Nanobody mutations against an Hsp20/alpha crystallin family protein from Candidatus Lokiarchaeota

Target, possibly a single domain: MALVENEKSKAMQESKTKEEQDEVYYRVFPDMRRRINYEDKKIFIEVSLPGVKKENITLKVLPTWFHLIGRRGHMEYSANQAFGAEVVPEKTKAKYDNGLLEITAYIRDPMDDAKEISL

Starting nanobody, numbered sequentially along the chain: QVQLQESGGGLVQAGGSLRLSCAASGYTTSSWAYGWYRQAPGKEREFVAAITGGGRTDYADSVKGRFTISRDNAKNTVYLQMNSLKPEDTAVYYCAANSLTEYMKEYWGQGTQVTVSS

The two are predicted to dock like this:
């Protein structure tokens, strides 16, 4: 079967490093949007992952960055993204329903670490 | 349109140091965020370090204390200072950039090889 040189060749090169996914032919950056609510100190990210089952989604969160993989058959959605502000990873929440991943991240408030100095 | 070009890779003995550079060309702003990733043969690409527009950094546990990411906004360049290199640091190192607009995009460089010999 002849592969389409554009996206198929790129996806196959990237997938060769994943031993359990030797049939991934396409690696695609998903449609995603970020909105920041500064008053609530929240970052809301919506990611479209059509046809991906929840158990095939991996989301890893760091204070400034997140990594997302979603696999569906021969396709892998992959994103490596900054949040746009420092967040608290352990407070980050995600919901997935019907191909839409909704990530809610909470902007770190430096005053949470503040110490009151007695006079 | 943004293009990223890594440089500074090469062969170094264990315990040595290298400094990688990632030059961004095209339209960028100081608010952009950058990251370094690496991929060894037969392994998945892994996160190494990231830096935000405000200068906040994150590191993979395997490189903390040895690697330092920094940026020079005047030159549109991001650096990865790699000290105390180990053979397991051998990989192709990739630079990535995020525009941080409402719709999100990521840009990747072509990579630079780092080889650490014992």
């Amino acid at each position: 079967m002849a592969l389409v040189e554009n996206e198929k060749s790129k996806a196959m090169q990237e997938s060769k490093t994943k031993e359990e996914q030797d049939e991934v032919y396409y690696r695609v950056f998903p449609d995603m949007r970020r909105r920041i609510n500064y008053e609530d100190k929240k970052i809301f990210i919506e990611v479209s992952l059509p046809g991906v089952k929840k158990e095939n989604i991996t989301l890893k969160v760091l204070p400034t960055w997140f990594h997302l993989i979603g696999r569906r058959g021969h396709m892998e959605y992959s994103a490596n993204q900054a949040f746009g502000a420092e967040v608290v990873p352990e407070k980050t929440k995600a919901k997935y329903d019907n191909g839409l991943l909704e990530i809610t991240a909470y902007i770190r408030d430096p005053m949470d670490d503040a110490k009151e100095i007695s006079l | 349109q943004v293009q990223l070009q890594e440089s500074g890779g090469g062969l170094v003995q264990a315990g040595g140091s290298l400094r990688l550079s990632c030059a961004a060309s095209g339209y960028t702003t100081s608010s952009w965020a950058y990251g370094w990733y690496r991929q060894a043969p037969g392994k998945e690409r892994e996160f190494v370090a990231a830096i935000t527009g405000g200068g906040r950094t994150d590191y993979a546990d395997s490189v903390k204390g040895r690697f330092t990411i920094s940026r020079d906004n005047a030159k549109n360049t991001v650096y990865l200072q790699m000290n105390s290199l180990k053979p397991e640091d051998t990989a192709v190192y990739y630079c990535a950039a995020n525009s941080l607009t409402e719709y999100m995009k990521e840009y990747w460089g072509q990579g630079t090889q780092v080889t650490v010999s014992s």

All structures and binding effects here, however plausible, are computed rather than measured.

Candidate 1. With I51V/N98F in the starting nanobody, computed binding goes down sharply. No reliable complex emerges. CDR2 residue I51 only grazes target W65, but N98 in CDR3 lies against target W65, Q81 and A82 and hydrogen-bonds to the N80 and A82 backbone. Phenylalanine cannot make those side-chain bonds, a possible cause.

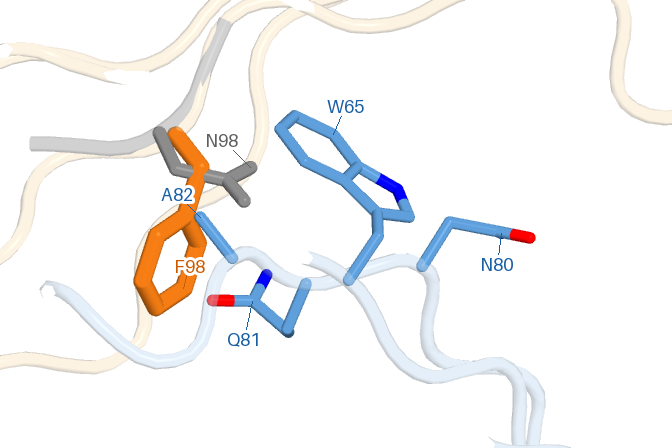
N98F overlaid on the earlier pose, with the old side chain gray, the new one orange and target W65, N80, Q81 and A82 blue. Throughout, dashed lines are the polar contacts of just the one model drawn; only those that persist from model to model count as bonds in the text.

Candidate 2. D58G/E102S is expected to reduce affinity. In CDR2, glycine gives up the contacts of D58 with target L62, P63 and T64, including hydrogen bonds to T64. In CDR3, serine keeps the backbone pairing with target R34, which suggests D58G is the costlier mutation.

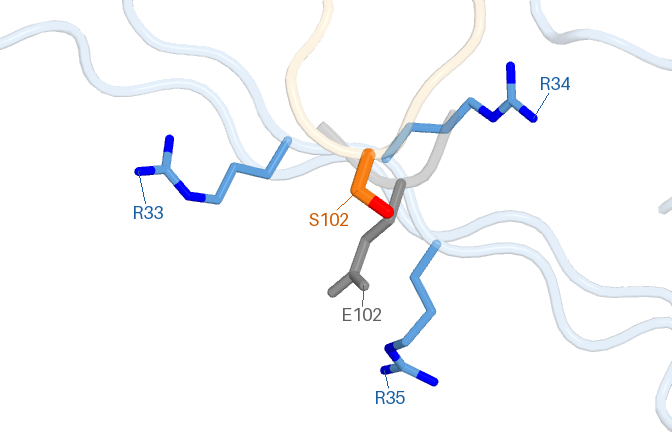
E102S with target R33, R34 and R35.

Candidate 3. R56H/L100Y is less likely to bind, by the model. CDR2 histidine replaces a salt bridge to target E86 with a hydrogen bond. CDR3 tyrosine keeps the backbone bond to target R34 but loses contact with A82, so the ring may fit less well.

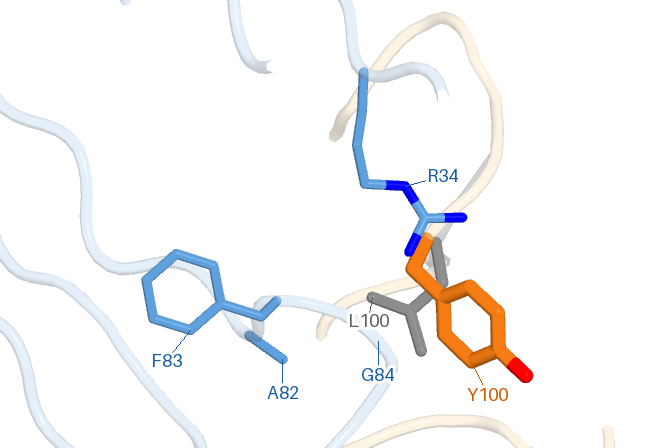
L100Y with target R34, A82, F83 and G84.

Candidate 4. L100G/K105D, both in CDR3, is expected to enhance affinity and becomes the current lead. Glycine sheds leucine's contacts with target R34, A82 and G84 yet retains the backbone bond to R34. Where K105 only brushed the target, D105 bonds through its backbone to target Q81. Backbone fit may matter more than bulk here.

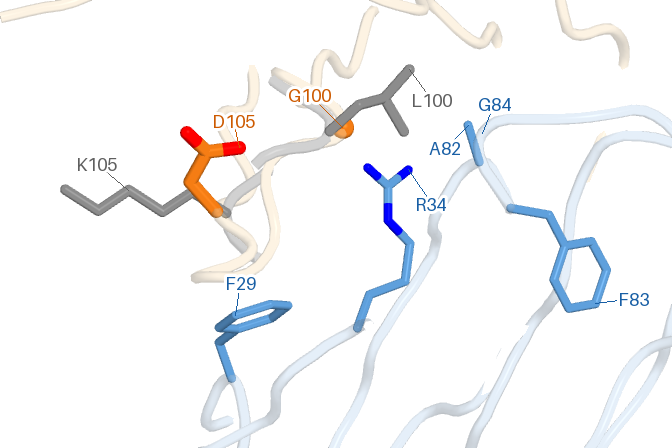
L100G/K105D with target F29, R34, A82, F83 and G84.

Candidate 5. R56D/N98Y is much less likely to bind than the current lead, by the model, and its placement is uncertain. Aspartate would put a negative charge where R56 pairs with target E86. Tyrosine may crowd the spot where N98 meets target Q81.

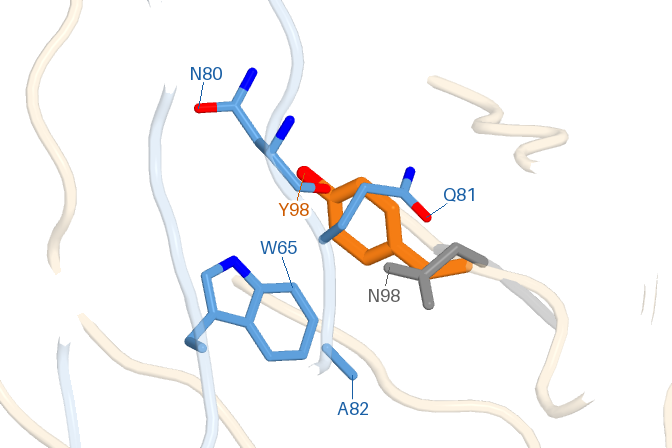
N98Y overlaid on the earlier pose, with target W65, N80, Q81 and A82.

Candidate 6. For G35W/D105I, computed binding falls steeply. No dependable pose is found. CDR1 residue G35 skims target W65, where tryptophan may lack room, while branched isoleucine could disturb the backbone bond from position 105 to target Q81.

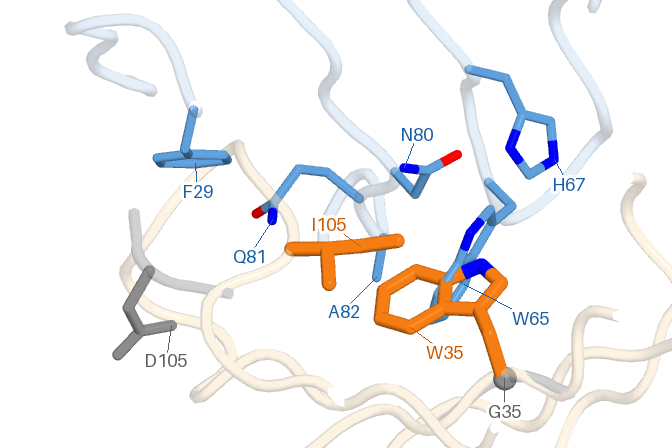
G35W/D105I overlaid on the earlier pose, with target F29, W65, H67, N80, Q81 and A82.

Candidate 7. N98R/G100P is expected to reduce affinity greatly. The model cannot settle on a complex. Arginine may be too long beside target Q81, and proline, which is rigid and lacks an amide hydrogen, could upset the backbone bond from position 100 to target R34.

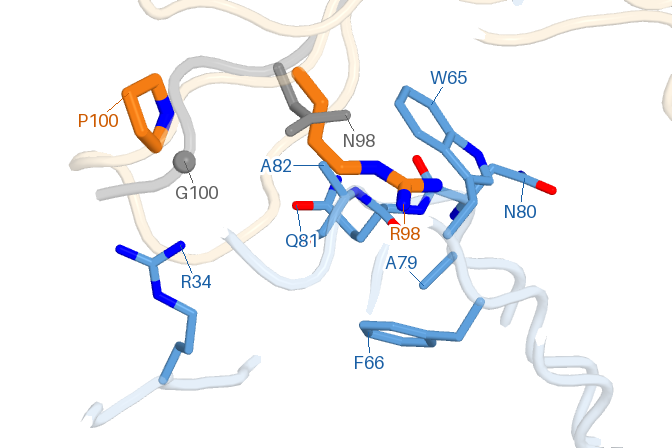
N98R/G100P overlaid on the earlier pose, with target R34, W65, F66, A79, N80, Q81 and A82.

Candidate 8. Computed binding goes up with T29S/R56G, which becomes the current lead. CDR1 position 29 has no stable target contact before or after. Glycine removes the salt bridge to target E86 but also the proximity of R56 to positively charged target R108, and the pose shifts. Relieved repulsion cannot be the whole explanation, since histidine and aspartate at 56 appear in poorer candidates.

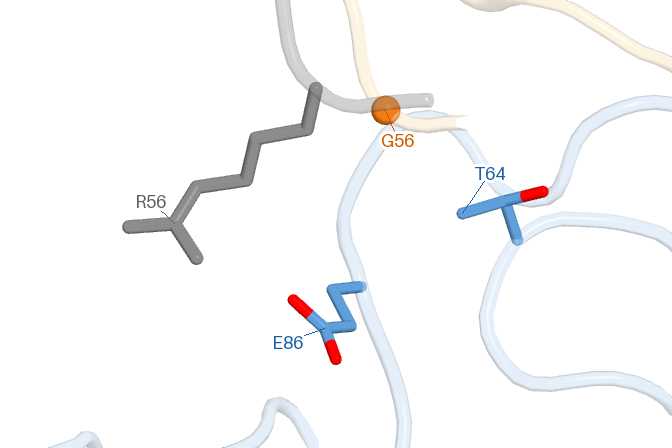
R56G with target T64 and E86.

Candidate 9. E102Q/E106L is far less likely to bind, by the model, and yields no trustworthy pose. In the current lead, E102 forms a salt bridge with target R33, which glutamine cannot. CDR3 residue E106 rests against target F29, A79 and N80 and hydrogen-bonds to N80 and Q81. Leucine offers no polar side chain for those bonds.

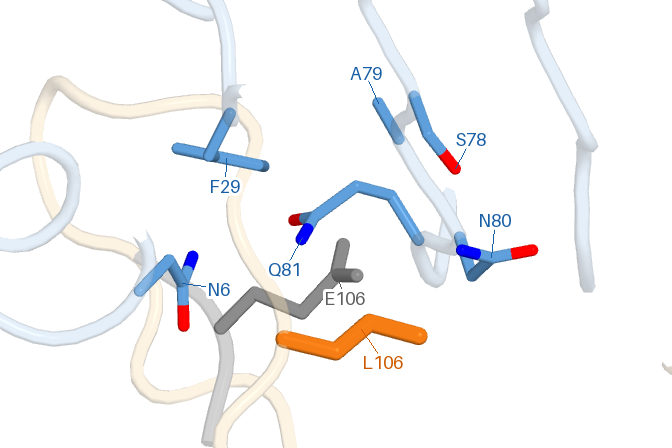
E106L overlaid on the earlier pose, with target N6, F29, S78, A79, N80 and Q81.

Candidate 10. Y103W/M104L, both in CDR3, is expected to reduce affinity. Tryptophan lies against target R33 as tyrosine did. Leucine gains backbone pairing with target M32 but loses methionine's contacts with R33 and F66, and the pose moves. The longer, flexible methionine probably fills this site better.

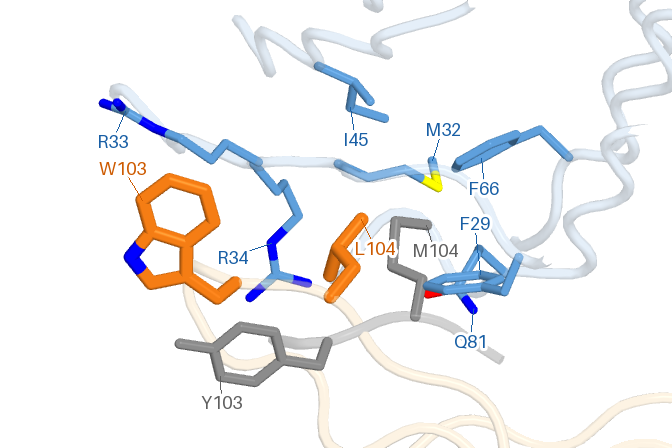
Y103W/M104L with target F29, M32, R33, R34, I45, F66 and Q81.

Candidate 11. G56S/E102S leaves computed binding about the same, and the current lead stays. Position 56 still only grazes target T64. S102 loses the salt bridge to target R33 but keeps the backbone pairing with R34 and adds a hydrogen bond to that backbone, which may compensate.

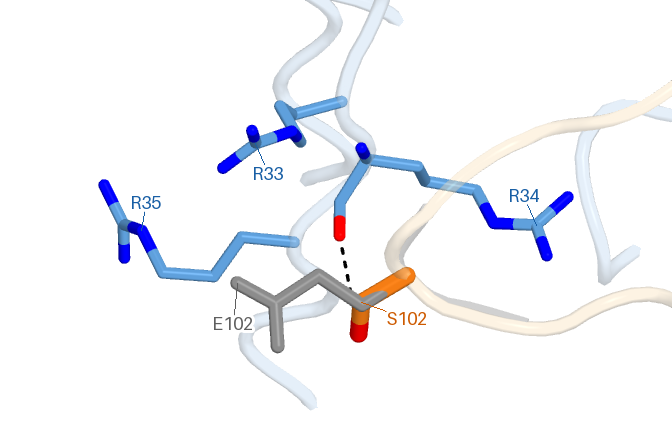
E102S with target R33, R34 and R35.

Candidate 12. With D58Y/E106N, computed binding drops sharply. The complex is not reliably placed. Tyrosine may be too large for the D58 site at target L62, P63 and T64, and asparagine too short to reproduce the bonds from E106 to target N80 and Q81.

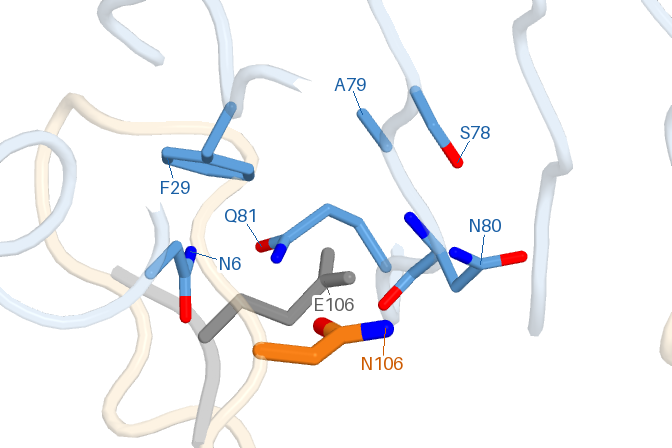
E106N overlaid on the earlier pose, with target N6, F29, S78, A79, N80 and Q81.

Candidate 13. T57Y/E102G is less likely to bind, by the model. CDR2 position 57 remains marginal to target T64. Glycine keeps the backbone pairing with target R34 but loses the R33 salt bridge, without serine's extra bond. The pose shifts, framework Y37 loses its hydrogen bond to target H67, and framework E44 approaches the like-charged target E76.

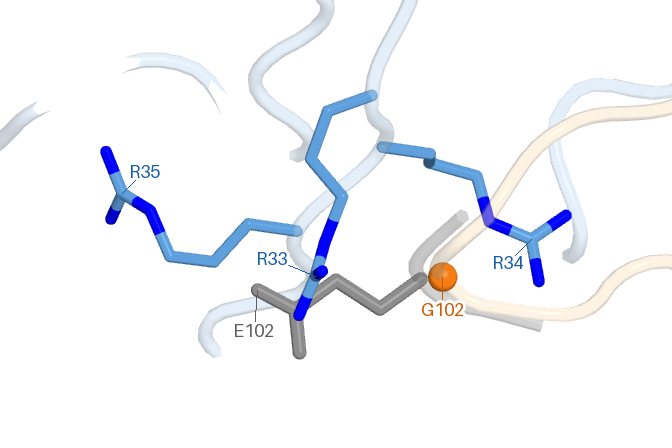
E102G with target R33, R34 and R35.

Candidate 14. Y34V/T101G is expected to enhance affinity and becomes the current lead. CDR1 position 34 makes only glancing contact with target W65 either way. In CDR3, G101 forms a backbone hydrogen bond to target R34, which threonine merely brushed, and M104 now reaches target I45. Added flexibility may seat the loop better, though neither mutation is tested alone.

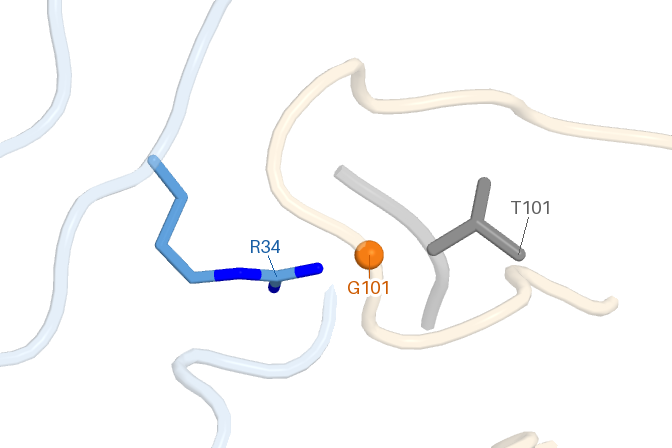
T101G with target R34.

Candidate 15. G56A/D58E is about as likely to bind, by the model, and is not carried forward. Alanine, like glycine, hardly meets target T64. Glutamate loses close contact with target P63 and T64 but preserves the L62 contact and the hydrogen bonds to T64, suggesting those bonds are what matters at 58.

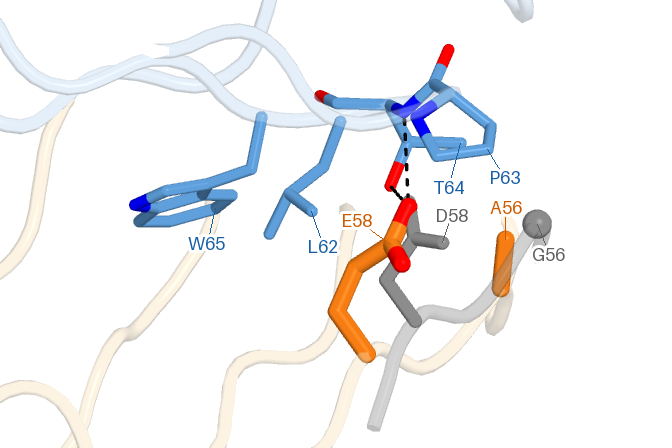
G56A/D58E with target L62, P63, T64 and W65.

Candidate 16. E102R/D105F is expected to reduce affinity severely. No credible pose remains. Arginine would face positively charged target R33 in place of a salt bridge, and phenylalanine may disturb the backbone bond from position 105 to target Q81.

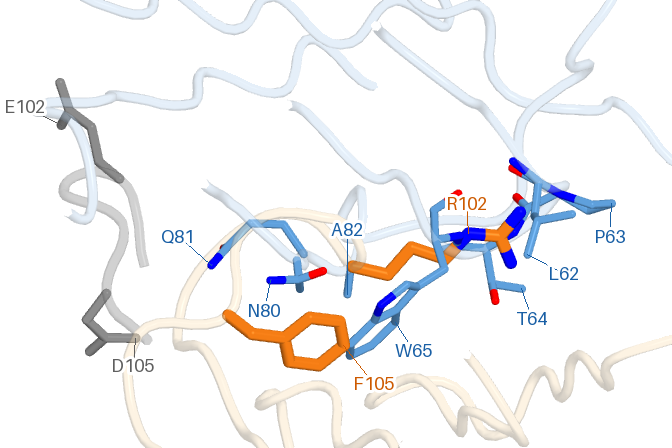
E102R/D105F overlaid on the earlier pose, with target L62, P63, T64, W65, N80, Q81 and A82.

The best design is candidate 14, carrying T29S/Y34V/R56G/L100G/T101G/K105D. Its interface is modelled with confidence, and it is predicted to be far more likely to bind than the starting nanobody.

Final sequence: QVQLQESGGGLVQAGGSLRLSCAASGYTSSSWAVGWYRQAPGKEREFVAAITGGGGTDYADSVKGRFTISRDNAKNTVYLQMNSLKPEDTAVYYCAANSGGEYMDEYWGQGTQVTVSS

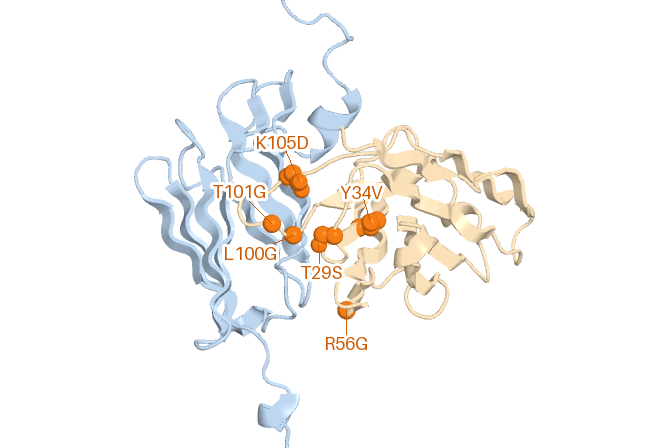
The final complex, with the target pale blue, the binder pale orange and side chains that differ from the start as orange spheres.

The predictions favor a CDR3 whose backbone bonds to the target strand at M32 and R34, with glycines at binder positions 100 and 101. Position 102 accepts glutamate, which pairs with target R33, or serine. Y103 covers R33, and M104 reaches target I45 and F66. Around target N80 and Q81, the preferred binder residues are the polar N98, D105 and E106.

Elsewhere, the predictions favor an acidic residue at binder position 58 to hydrogen-bond with target T64, and a small residue at 56. Binder A33, Y37, F47 and A50 meet target W65 throughout the starting and final designs, but are untested. Changes to avoid include large side chains at 35, 58 or 98, proline at 100, arginine at 102, hydrophobic residues at 105 and loss of glutamate at 106. Because every candidate pairs two mutations, these single-position preferences remain inferences.